Swap-by-swap notes on a minibinder for bacterial tRNA-specific adenosine deaminase

The target is tRNA-specific adenosine deaminase from bacteria, and the chain modelled may be one domain of it: MSDNVVSPVDLIEQATAQFAGRPSWDDYFMATAMLLSTRSACDRLHVGCVIVSGGDRKNRIIAAGYNGYLPGTPHVSRVRDGHEQATVHAEQNAIADAARRGASVEGCVAYVTHFPCINCAKILASSGIAEIRYRADYHNDPLVEPLLTDAGVRVTKLA
The binder is a minibinder of 79 residues, and the starting design was: HRKMSKETARRLFDFLKEQYEANRDNPQLSGIIGTLMYLVAALAAQDDDDDDDLAAELAAITDELENERYERFYGRYYQ

Co-folded model of the target and the binder:
Amino acid sequence: MSDNVVSPVDLIEQATAQFAGRPSWDDYFMATAMLLSTRSACDRLHVGCVIVSGGDRKNRIIAAGYNGYLPGTPHVSRVRDGHEQATVHAEQNAIADAARRGASVEGCVAYVTHFPCINCAKILASSGIAEIRYRADYHNDPLVEPLLTDAGVRVTKLA
Amino acid sequence: HRKMSKETARRLFDFLKEQYEANRDNPQLSGIIGTLMYLVAALAAQDDDDDDDLAAELAAITDELENERYERFYGRYYQ
Repeated sequence: MSDNVVSPVDLIEQATAQFAGRPSWDDYFMATAMLLSTRSACDRLHVGCVIVSGGDRKNRIIAAGYNGYLPGTPHVSRVRDGHEQATVHAEQNAIADAARRGASVEGCVAYVTHFPCINCAKILASSGIAEIRYRADYHNDPLVEPLLTDAGVRVTKLA
Repeated sequence: HRKMSKETARRLFDFLKEQYEANRDNPQLSGIIGTLMYLVAALAAQDDDDDDDLAAELAAITDELENERYERFYGRYYQ
């Protein structure tokens, strides 16, 4: 094995050159969310979210986000009652991205690297997201799933 | 569809895991490597033959490394 430092692009090329088959849509969009999370400048949590269309033109990326500080603000953590306050969550940034673009997320699927907090779950449901697909558990608030079920929003953990 | 062979999947995953360990103090790079490991495990699971043990093993290792990365970089308070 070489001791040389390999750039991220070279590493991706080396790995994907050995791939056979293609990822399912779920794996593709979750991997996309995972890559988005690596853009996070947060000192603490790296989360990614990609919002994907359904219906006639299904499997199109509509919006995306990762957790980060508000644009133009200092990257300074501000904790209150055990929770980070200075960063915007990936789910919130993805919805905000759609809003700034004038794009509807009605009926879309949100792929998120981590289980959403109650506030993000409410915002995703209120925006018209039909389903949330997530990979990792993260202090799962037991109110999220019943609340989303009442709202007609599916929550699915991907394997 | 062509499928990734079990031998290739294990060899590639082991290489990626080694790269992950070598770069564990870099949250961005280790995150990228972890994403590649996730995809290798996912491709290994597409074999509709009877080798469920490999894909499950690779997925479990990937999950364990993600938990380790969480503990290293995310500290004691919530997002």
Structures and outcomes here were all computed, none measured; the effects on binding are plausible, but they remain predictions.

Trial 1 made two swaps near the binder's C-terminal end, Y70E + Q79R. Y70, on helix 3, packed against the target's L45. Q79, the last residue, packed on L45 and H89, hydrogen-bonded to the target's N67, and made a backbone hydrogen bond to Y138. The pair came out ahead in the prediction, so both swaps were kept. E70 still packed on L45 and added contact and a hydrogen bond with H114, while R79 moved to pack on H83. Elsewhere, M4 gained a backbone pairing with A20, and Y77 and Y78 gave up some contacts. An acidic side chain is a natural polar partner for a histidine, which may be part of the gain, but the two swaps were not separated.

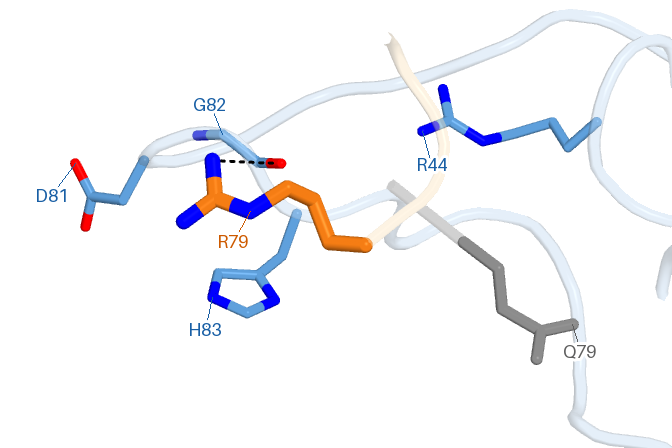
Close-up of Q79R, with the old binder laid onto the new pose, the old side chain in gray, the new one in orange and the target's R44, D81, G82 and H83 in blue. Dashes in these pictures mark polar contacts in a single prediction; a bond that most other predictions lack is treated as absent in the text.

Trial 2 turned to helix 2 with I33V + T35I. In the best design so far, I33 packed on the target's L11, and T35 sat against A31, M34 and L35. The double swap was predicted to be damaging, to a plain but not extreme degree, and was dropped. I35 kept all three of the old threonine's neighbors, whereas V33 made only light contact with L11. Nearby, I32 lost its packing on L35 and T38, and M4 lost its pairing with A20. E66 picked up L45 and a hydrogen bond to H114, which did not make up the difference. Valine is smaller than isoleucine, so a less well filled contact at L11 is a reasonable guess at the cause.

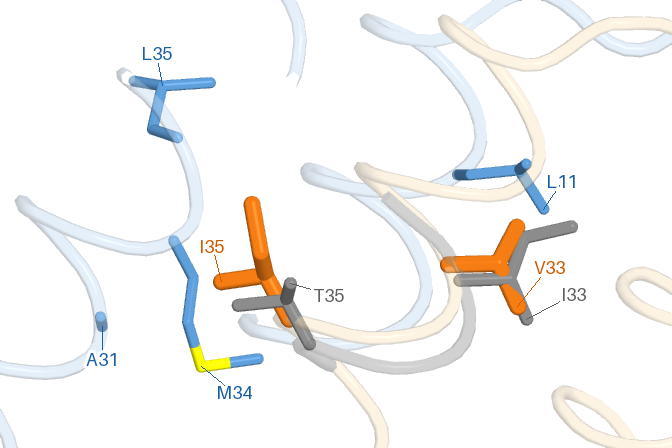
Close-up of T35I and I33V, with the target's L11, A31, M34 and L35.

Trial 3 combined three swaps on helix 3, A55G + E66I + Y74F. A55 had no steady contact with the target, and E66 only brushed R135. Y74 packed on R44, L45 and H46 and hydrogen-bonded to H46. Predicted affinity was higher, and all three swaps were carried forward. F74 kept the packing on all three residues without the hydrogen bond, and I66 now packed on R135. Y78 gained a backbone hydrogen bond to R44, and the side chain of R79 gained one to the backbone of F115. The aromatic ring at 74 seems to matter more than its hydroxyl, though the trial cannot say which swap brought the gain. G55 touched nothing on the target, so the contacts are silent about it.

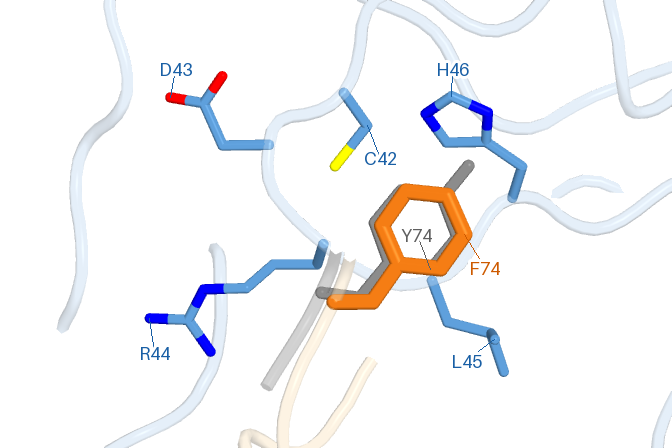
Close-up of Y74F, with the target's C42, D43, R44, L45 and H46.

Trial 4 went back to the same face of helix 3 with E70R + F74L. E70 was packing on L45 and H114 and hydrogen-bonding to H114, and F74 was packing on R44, L45 and H46. The result was inferior by a wide margin in the prediction, and the best design so far stayed as it was. R70 held on to L45 but lost H114 altogether. L74 left its three former neighbors and packed on Y138, and Y78 lost its backbone hydrogen bond to R44. Leucine has no aromatic ring to lay against R44 and H46, and arginine reverses the charge beside H114; either could be to blame.

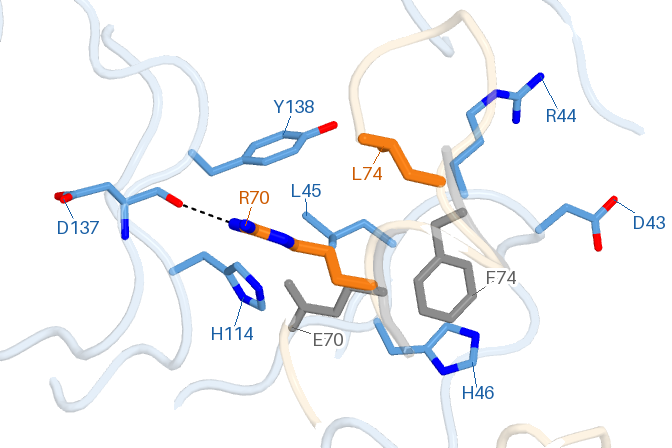
Close-up of F74L and E70R, with the target's D43, R44, L45, H46, H114, D137 and Y138.

Trial 5 enlarged two neighbors toward the end of helix 2, A42Y + L43F. A42 is a small residue packed against the target's D27, and L43 packed on F19, R22 and P23. The pair was expected to reduce affinity greatly, and neither swap was kept. The model could not place the variant reliably, so there are no new contacts to read. Both new side chains are bulkier than the old ones, and crowding is the likeliest explanation, though it is an inference.

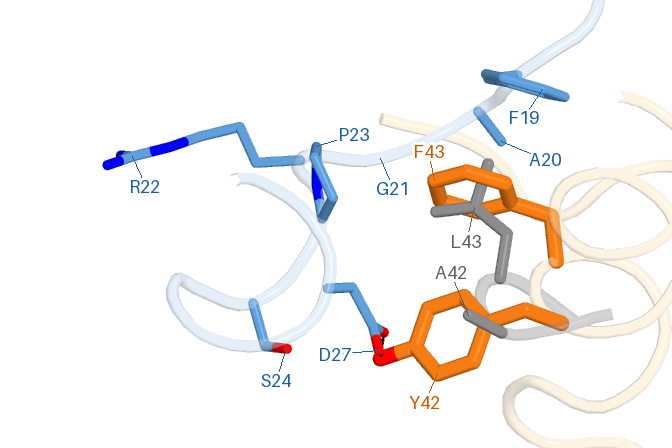
Close-up of L43F and A42Y, with the target's F19, A20, G21, R22, P23, S24 and D27.

Trial 6 tried another aromatic at position 42 together with a smaller residue on helix 3, A42F + F74V. The contacts at stake were A42 on D27, and F74 on R44, L45 and H46. This variant too came out far behind in the prediction and was set aside. Again the binding pose was too uncertain to interpret. The result fits the idea that there is little room for a large ring at 42, but the loss of the ring at 74 could account for it equally well.

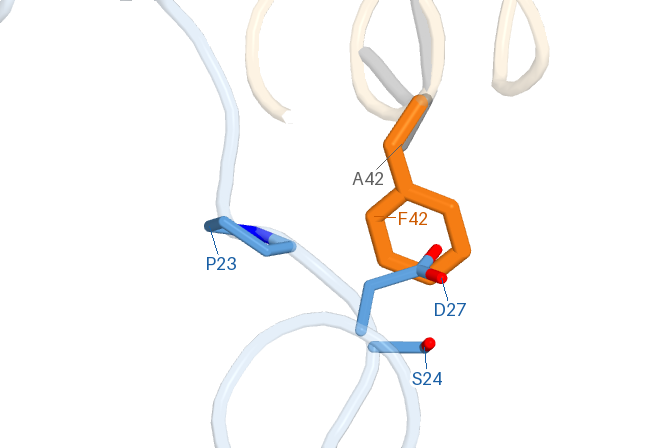
Close-up of A42F, with the variant laid onto the earlier design's pose and the target's P23, S24 and D27 drawn.

Trial 7 paired a swap in the N-terminal loop with one on helix 3, R2L + E70Q. R2 touched A20 and G21 only lightly, while E70 had its packing on L45 and H114 and its hydrogen bond to H114. Predicted affinity was much lower, and the design was not updated. L2 packed on A20, a modest local gain. Q70 stayed on L45 and reached Y138, but lost both the packing and the hydrogen bond at H114, and Y78 lost its backbone hydrogen bond to R44. Glutamine is close to glutamate in size but carries no charge, which suggests that the charge at 70 matters, with the caveat that R2L came along too.

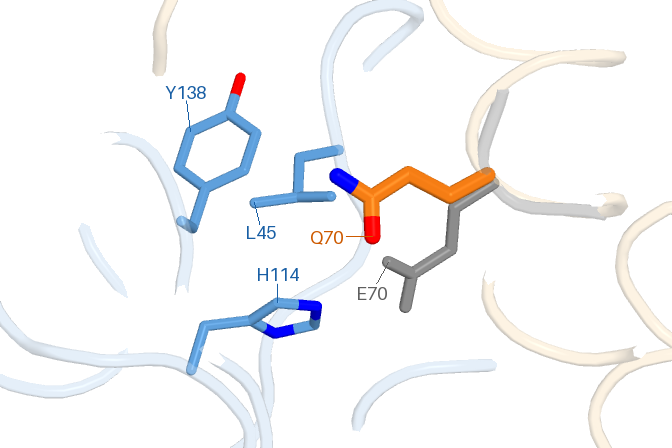
Close-up of E70Q, with the target's L45, H114 and Y138.

Trial 8 placed polar groups on the part of helix 2 that faces the target's first helix, I33Y + L36D. I33 packed on L11, and L36 packed on L11, I12 and A15. The pair was predicted to be severely damaging and was rejected. No trustworthy pose came out of the modelling. A charged aspartate among L11, I12 and A15 would have no obvious partner, which is probably a large part of the problem, although the bulkier tyrosine may add to it.

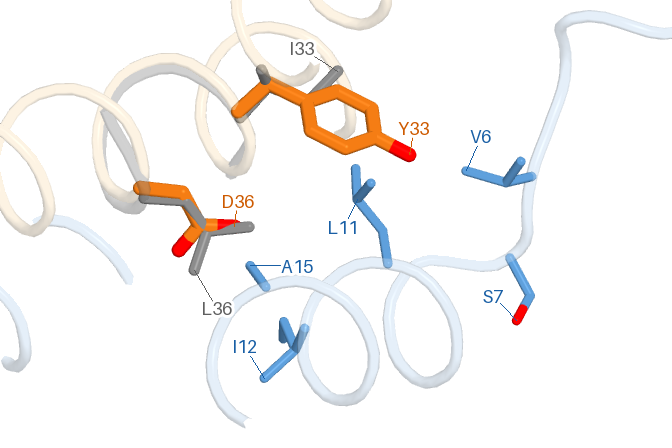
Close-up of L36D and I33Y, with the variant laid onto the earlier design's pose and the target's V6, S7, L11, I12 and A15 drawn.

Trial 9 brought together R11L + Y38V + E70L. R11, on helix 1, had no steady contact with the target. Y38, in the middle of helix 2, hydrogen-bonded to D27 and packed on D27, M30, M34 and R135. E70 had its usual contacts with L45 and H114. The triple swap was inferior by a large margin in the prediction, and none of it was carried forward. V38 kept only R135, and L70 merely grazed L45. Valine is smaller than tyrosine and has no hydroxyl, so it can replace neither the reach nor the hydrogen bond; the loss at 70 probably contributes as well.

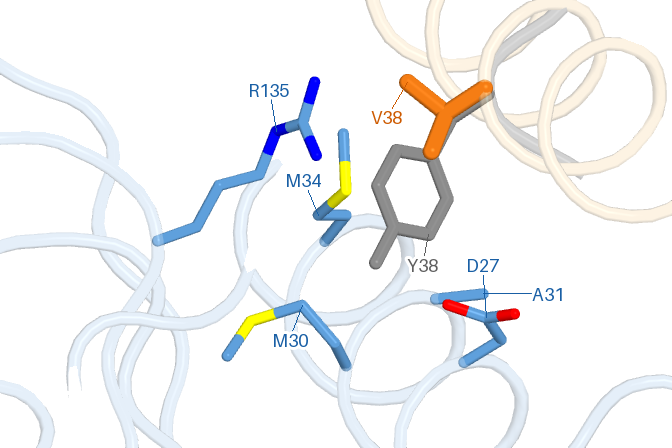
Close-up of Y38V, with the target's D27, M30, A31, M34 and R135.

Trial 10 made two conservative-looking swaps on helix 2, I33T + L39I. I33 was packed on L11, and L39 on F19, P23 and A31. The computed outcome was far worse than the best design so far, which remained in place. T33 had only a slight contact with L11, I39 lost P23 while holding F19 and A31, and Y78 again lost its backbone hydrogen bond to R44. Threonine is smaller and more polar than isoleucine, a poorer match for a leucine. Still, the contacts lost look small beside the size of the drop, and they do not fully explain it.

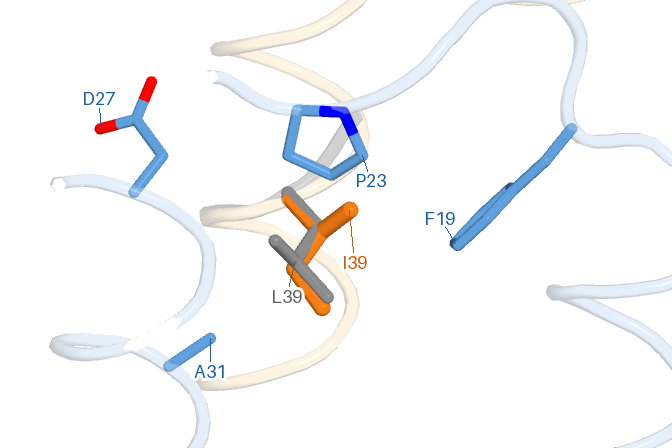
Close-up of L39I, with the target's F19, P23, D27 and A31.

Trial 11 joined A22V + E70K + R79D. A22, on helix 1, had no steady contact with the target. E70 packed on L45 and H114 and hydrogen-bonded to H114. R79 packed on L45, V47, H89 and Y138, formed a salt bridge with E91, and hydrogen-bonded through its side chain to the backbone of F115. The combination was expected to reduce affinity sharply, and it was discarded. K70 kept only L45. D79 was left with backbone hydrogen bonds to E84 and Y138, and Y78 lost its contacts with R44 and H83 while gaining Y138. An aspartate cannot form a salt bridge with the acidic E91, so the reversed charge at 79 is a likely cause, alongside the one at 70.

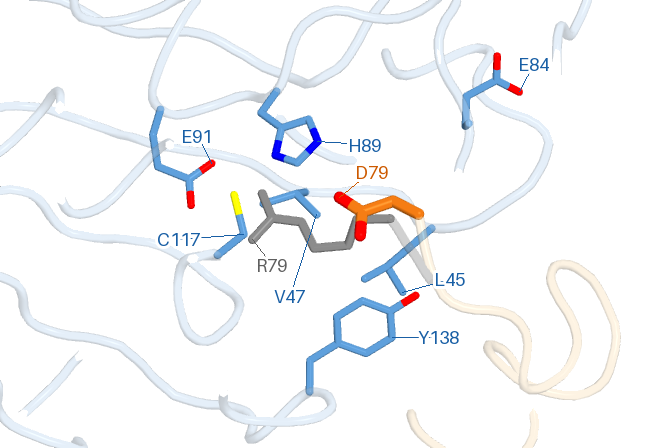
Close-up of R79D, with the target's L45, V47, E84, H89, E91, C117 and Y138.

Trial 12 tested two loop positions, N26D + Y77L. N26 had no steady contact with the target. Y77 packed on R44 and made a backbone hydrogen bond to Y138. The pair was predicted to be advantageous, and both swaps joined the best design so far. L77 kept the packing on R44 and the backbone hydrogen bond, D26 still touched nothing, and R76 gained a backbone hydrogen bond to H139. The contacts hardly changed, so they give little reason for the gain; they do show that the ring at 77 was not needed to hold R44.

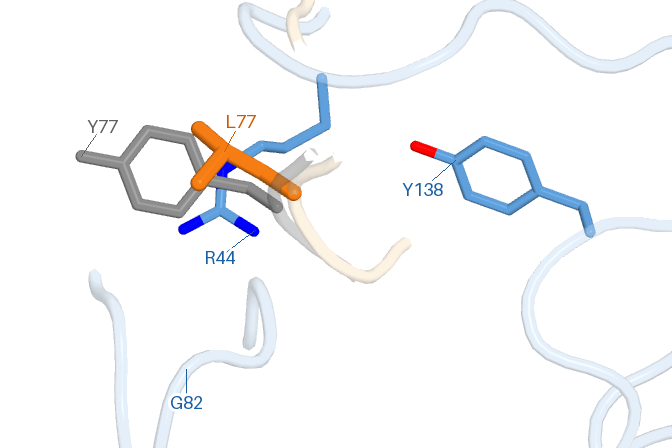
Close-up of Y77L, with the target's R44, G82 and Y138.

Trial 13 combined L16I + Q19L on helix 1 with L43A on helix 2. L16 lay lightly against L11 and A15, and Q19 lightly against V6 and L11. L43 was packed on F19, R22 and P23. Predicted affinity fell by a large amount, and the three swaps were abandoned. I16 and L19 each kept a light touch on L11. A43 packed on Q18 and F19 but no longer met R22 or P23. R2 lost its backbone pairing with G21, and M4 and L12 both lost F19, while Y38, V40 and A42 made small gains. Alanine is probably too small to fill the place of leucine at 43, though the helix 1 swaps may have had a share.

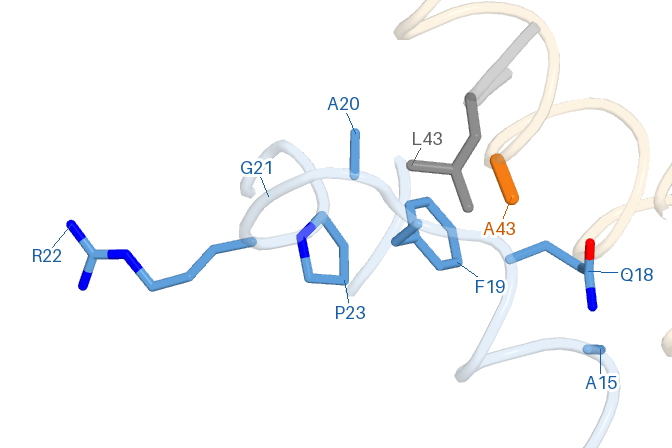
Close-up of L43A, with the target's A15, Q18, F19, A20, G21, R22 and P23.

Trial 14 revisited the C-terminal tail with L77Y + R79Q. L77 packed on R44 and made its backbone hydrogen bond to Y138. R79 packed on V47, H89 and Y138, paired backbone to backbone with E84, formed a salt bridge with E91, and hydrogen-bonded through its side chain to the backbone of F115. The variant came out behind in the prediction, plainly though not drastically, and L77 and R79 stayed. Y77 still packed on R44 but lost the backbone hydrogen bond, and Q79 made only loose contacts from G82 to E84 and at Y138 and H139. R76 and Y78 lost their backbone hydrogen bonds as well. Uncharged glutamine cannot replace arginine's salt bridge with E91, which is one likely reason.

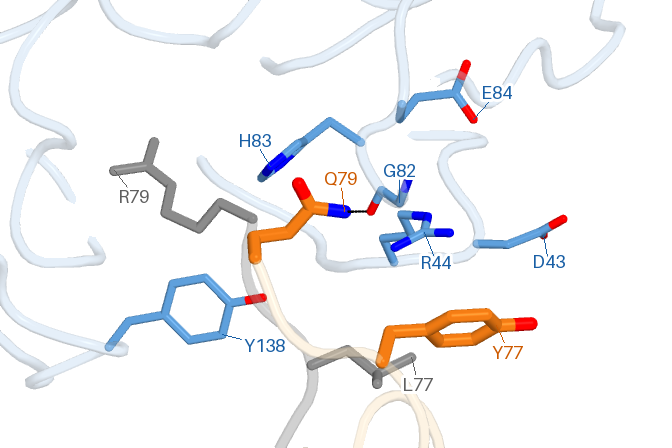
Close-up of R79Q and L77Y, with the old binder laid onto the new pose and the target's D43, R44, G82, H83, E84 and Y138 drawn.

Trial 15 changed R2K + D63E + R76G. R2 packed on A20 and paired backbone to backbone with G21. D63, on helix 3, formed a salt bridge with R135, and R76 made a backbone hydrogen bond to H139. The outcome was essentially level, so the best design so far was left alone. K2 kept both of its contacts. E63 lost R135, but E70 formed a salt bridge with it instead. G76 had no steady contact, and R79 lost its pairing with E84. Another acidic residue taking over at R135 may have softened the loss.

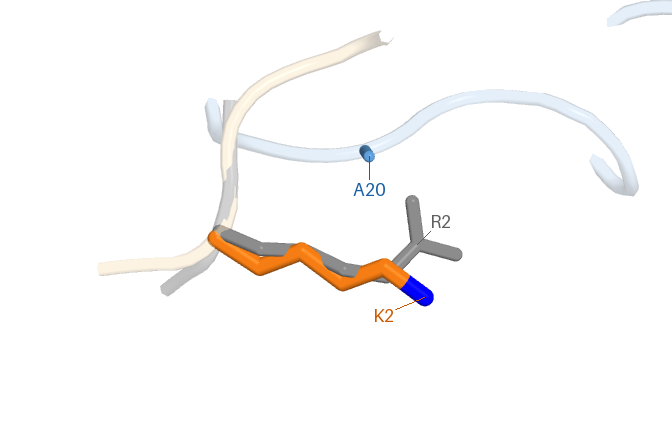
Close-up of R2K, with the target's A20.

Trial 16 kept two of those swaps, R2K + D63E, and left R76 in place. The starting contacts were the same: R2 with A20 and G21, and D63 with R135. The prediction called the pair tolerated, with no real change, and nothing was carried forward. K2 kept its backbone pairing with G21 but not the packing on A20, and E63 again had no steady contact. This time no other residue formed a new salt bridge with R135, so that bridge does not look decisive in the model.

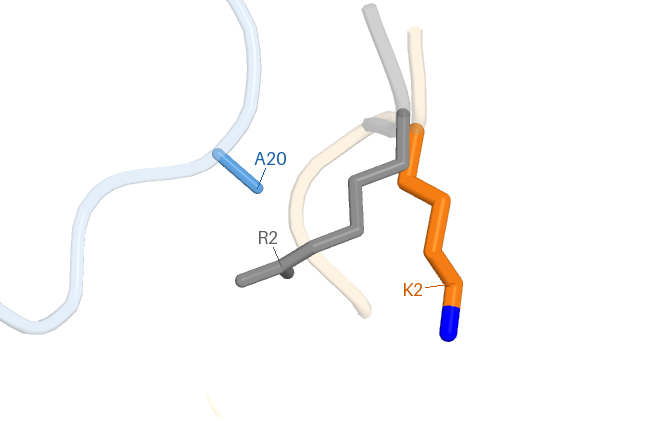
Close-up of R2K, with the target's A20.

Trial 17 put two glutamates on helix 3, I61E + D63E. I61 had no steady contact with the target, and D63 held its salt bridge with R135. This variant was also about equal to the best design so far, and it did not replace it. E63 kept the salt bridge, E70 added another to R135, and E61 touched nothing. Extra negative charge near R135 is chemically sensible, yet it brought no predicted benefit.

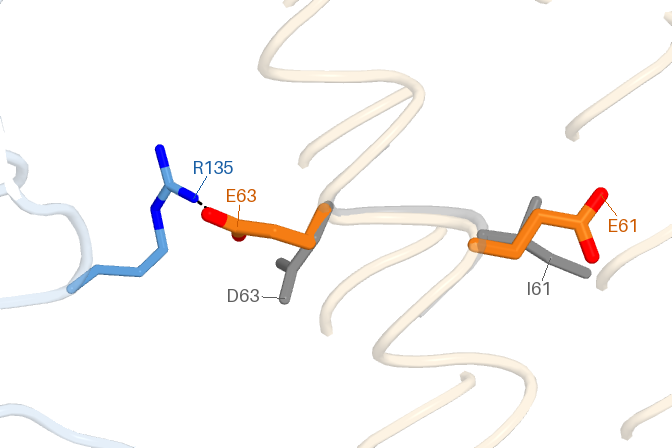
Close-up of D63E and I61E, with the target's R135.

The best design overall is therefore the one reached in trial 12. It carries N26D, A55G, E66I, Y70E, Y74F, Y77L and Q79R, and is predicted to bind far better than the starting design: HRKMSKETARRLFDFLKEQYEANRDDPQLSGIIGTLMYLVAALAAQDDDDDDDLGAELAAITDELINEREERFFGRLYR

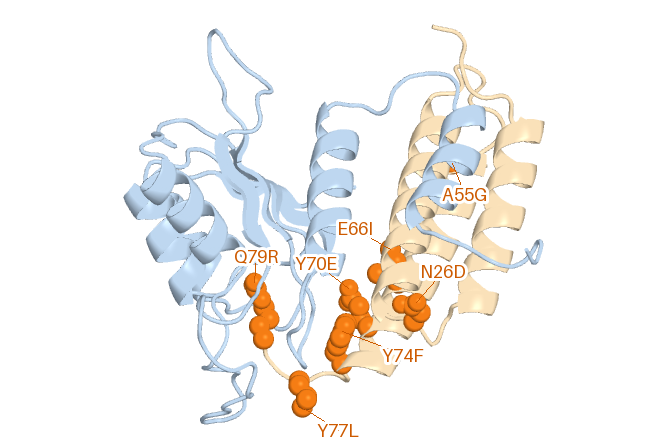
The whole final complex, with the target in pale blue, the binder in pale orange, and the side chains that differ from the start shown as orange spheres.

What the predictions favor is a greasy helix 2 with charged and aromatic contacts around it. Against the target's L11, I12 and A15, the binder does best with I33 and L36. Valine, threonine and tyrosine at 33 all came in variants that lost ground, and so did the aspartate at 36. Further along, L39 and L43 cover F19 and P23, and the swaps tried there accompanied large losses. Position 42, beside D27, seems to want a small residue, since both variants with a large ring there fell far behind. Y38 offers both bulk and a hydrogen bond to D27, and is best left alone.

On helix 3, position 70 favors glutamate, facing H114. Arginine, glutamine, leucine and lysine each lost that hydrogen bond and sat in much weaker variants, though always with another swap alongside. Position 74 favors phenylalanine over R44, L45 and H46, while leucine and valine there went with heavy losses. At the tail, arginine at 79 suits the acidic E91 better than aspartate or glutamine appeared to, and leucine at 77 did better than tyrosine in both directions tested, each time with a partner swap. Positions 2 and 63 look forgiving when the charge is kept. The things to avoid are an acidic residue against the L11 patch, large rings at 42, and a lost or reversed charge at 70 or 79.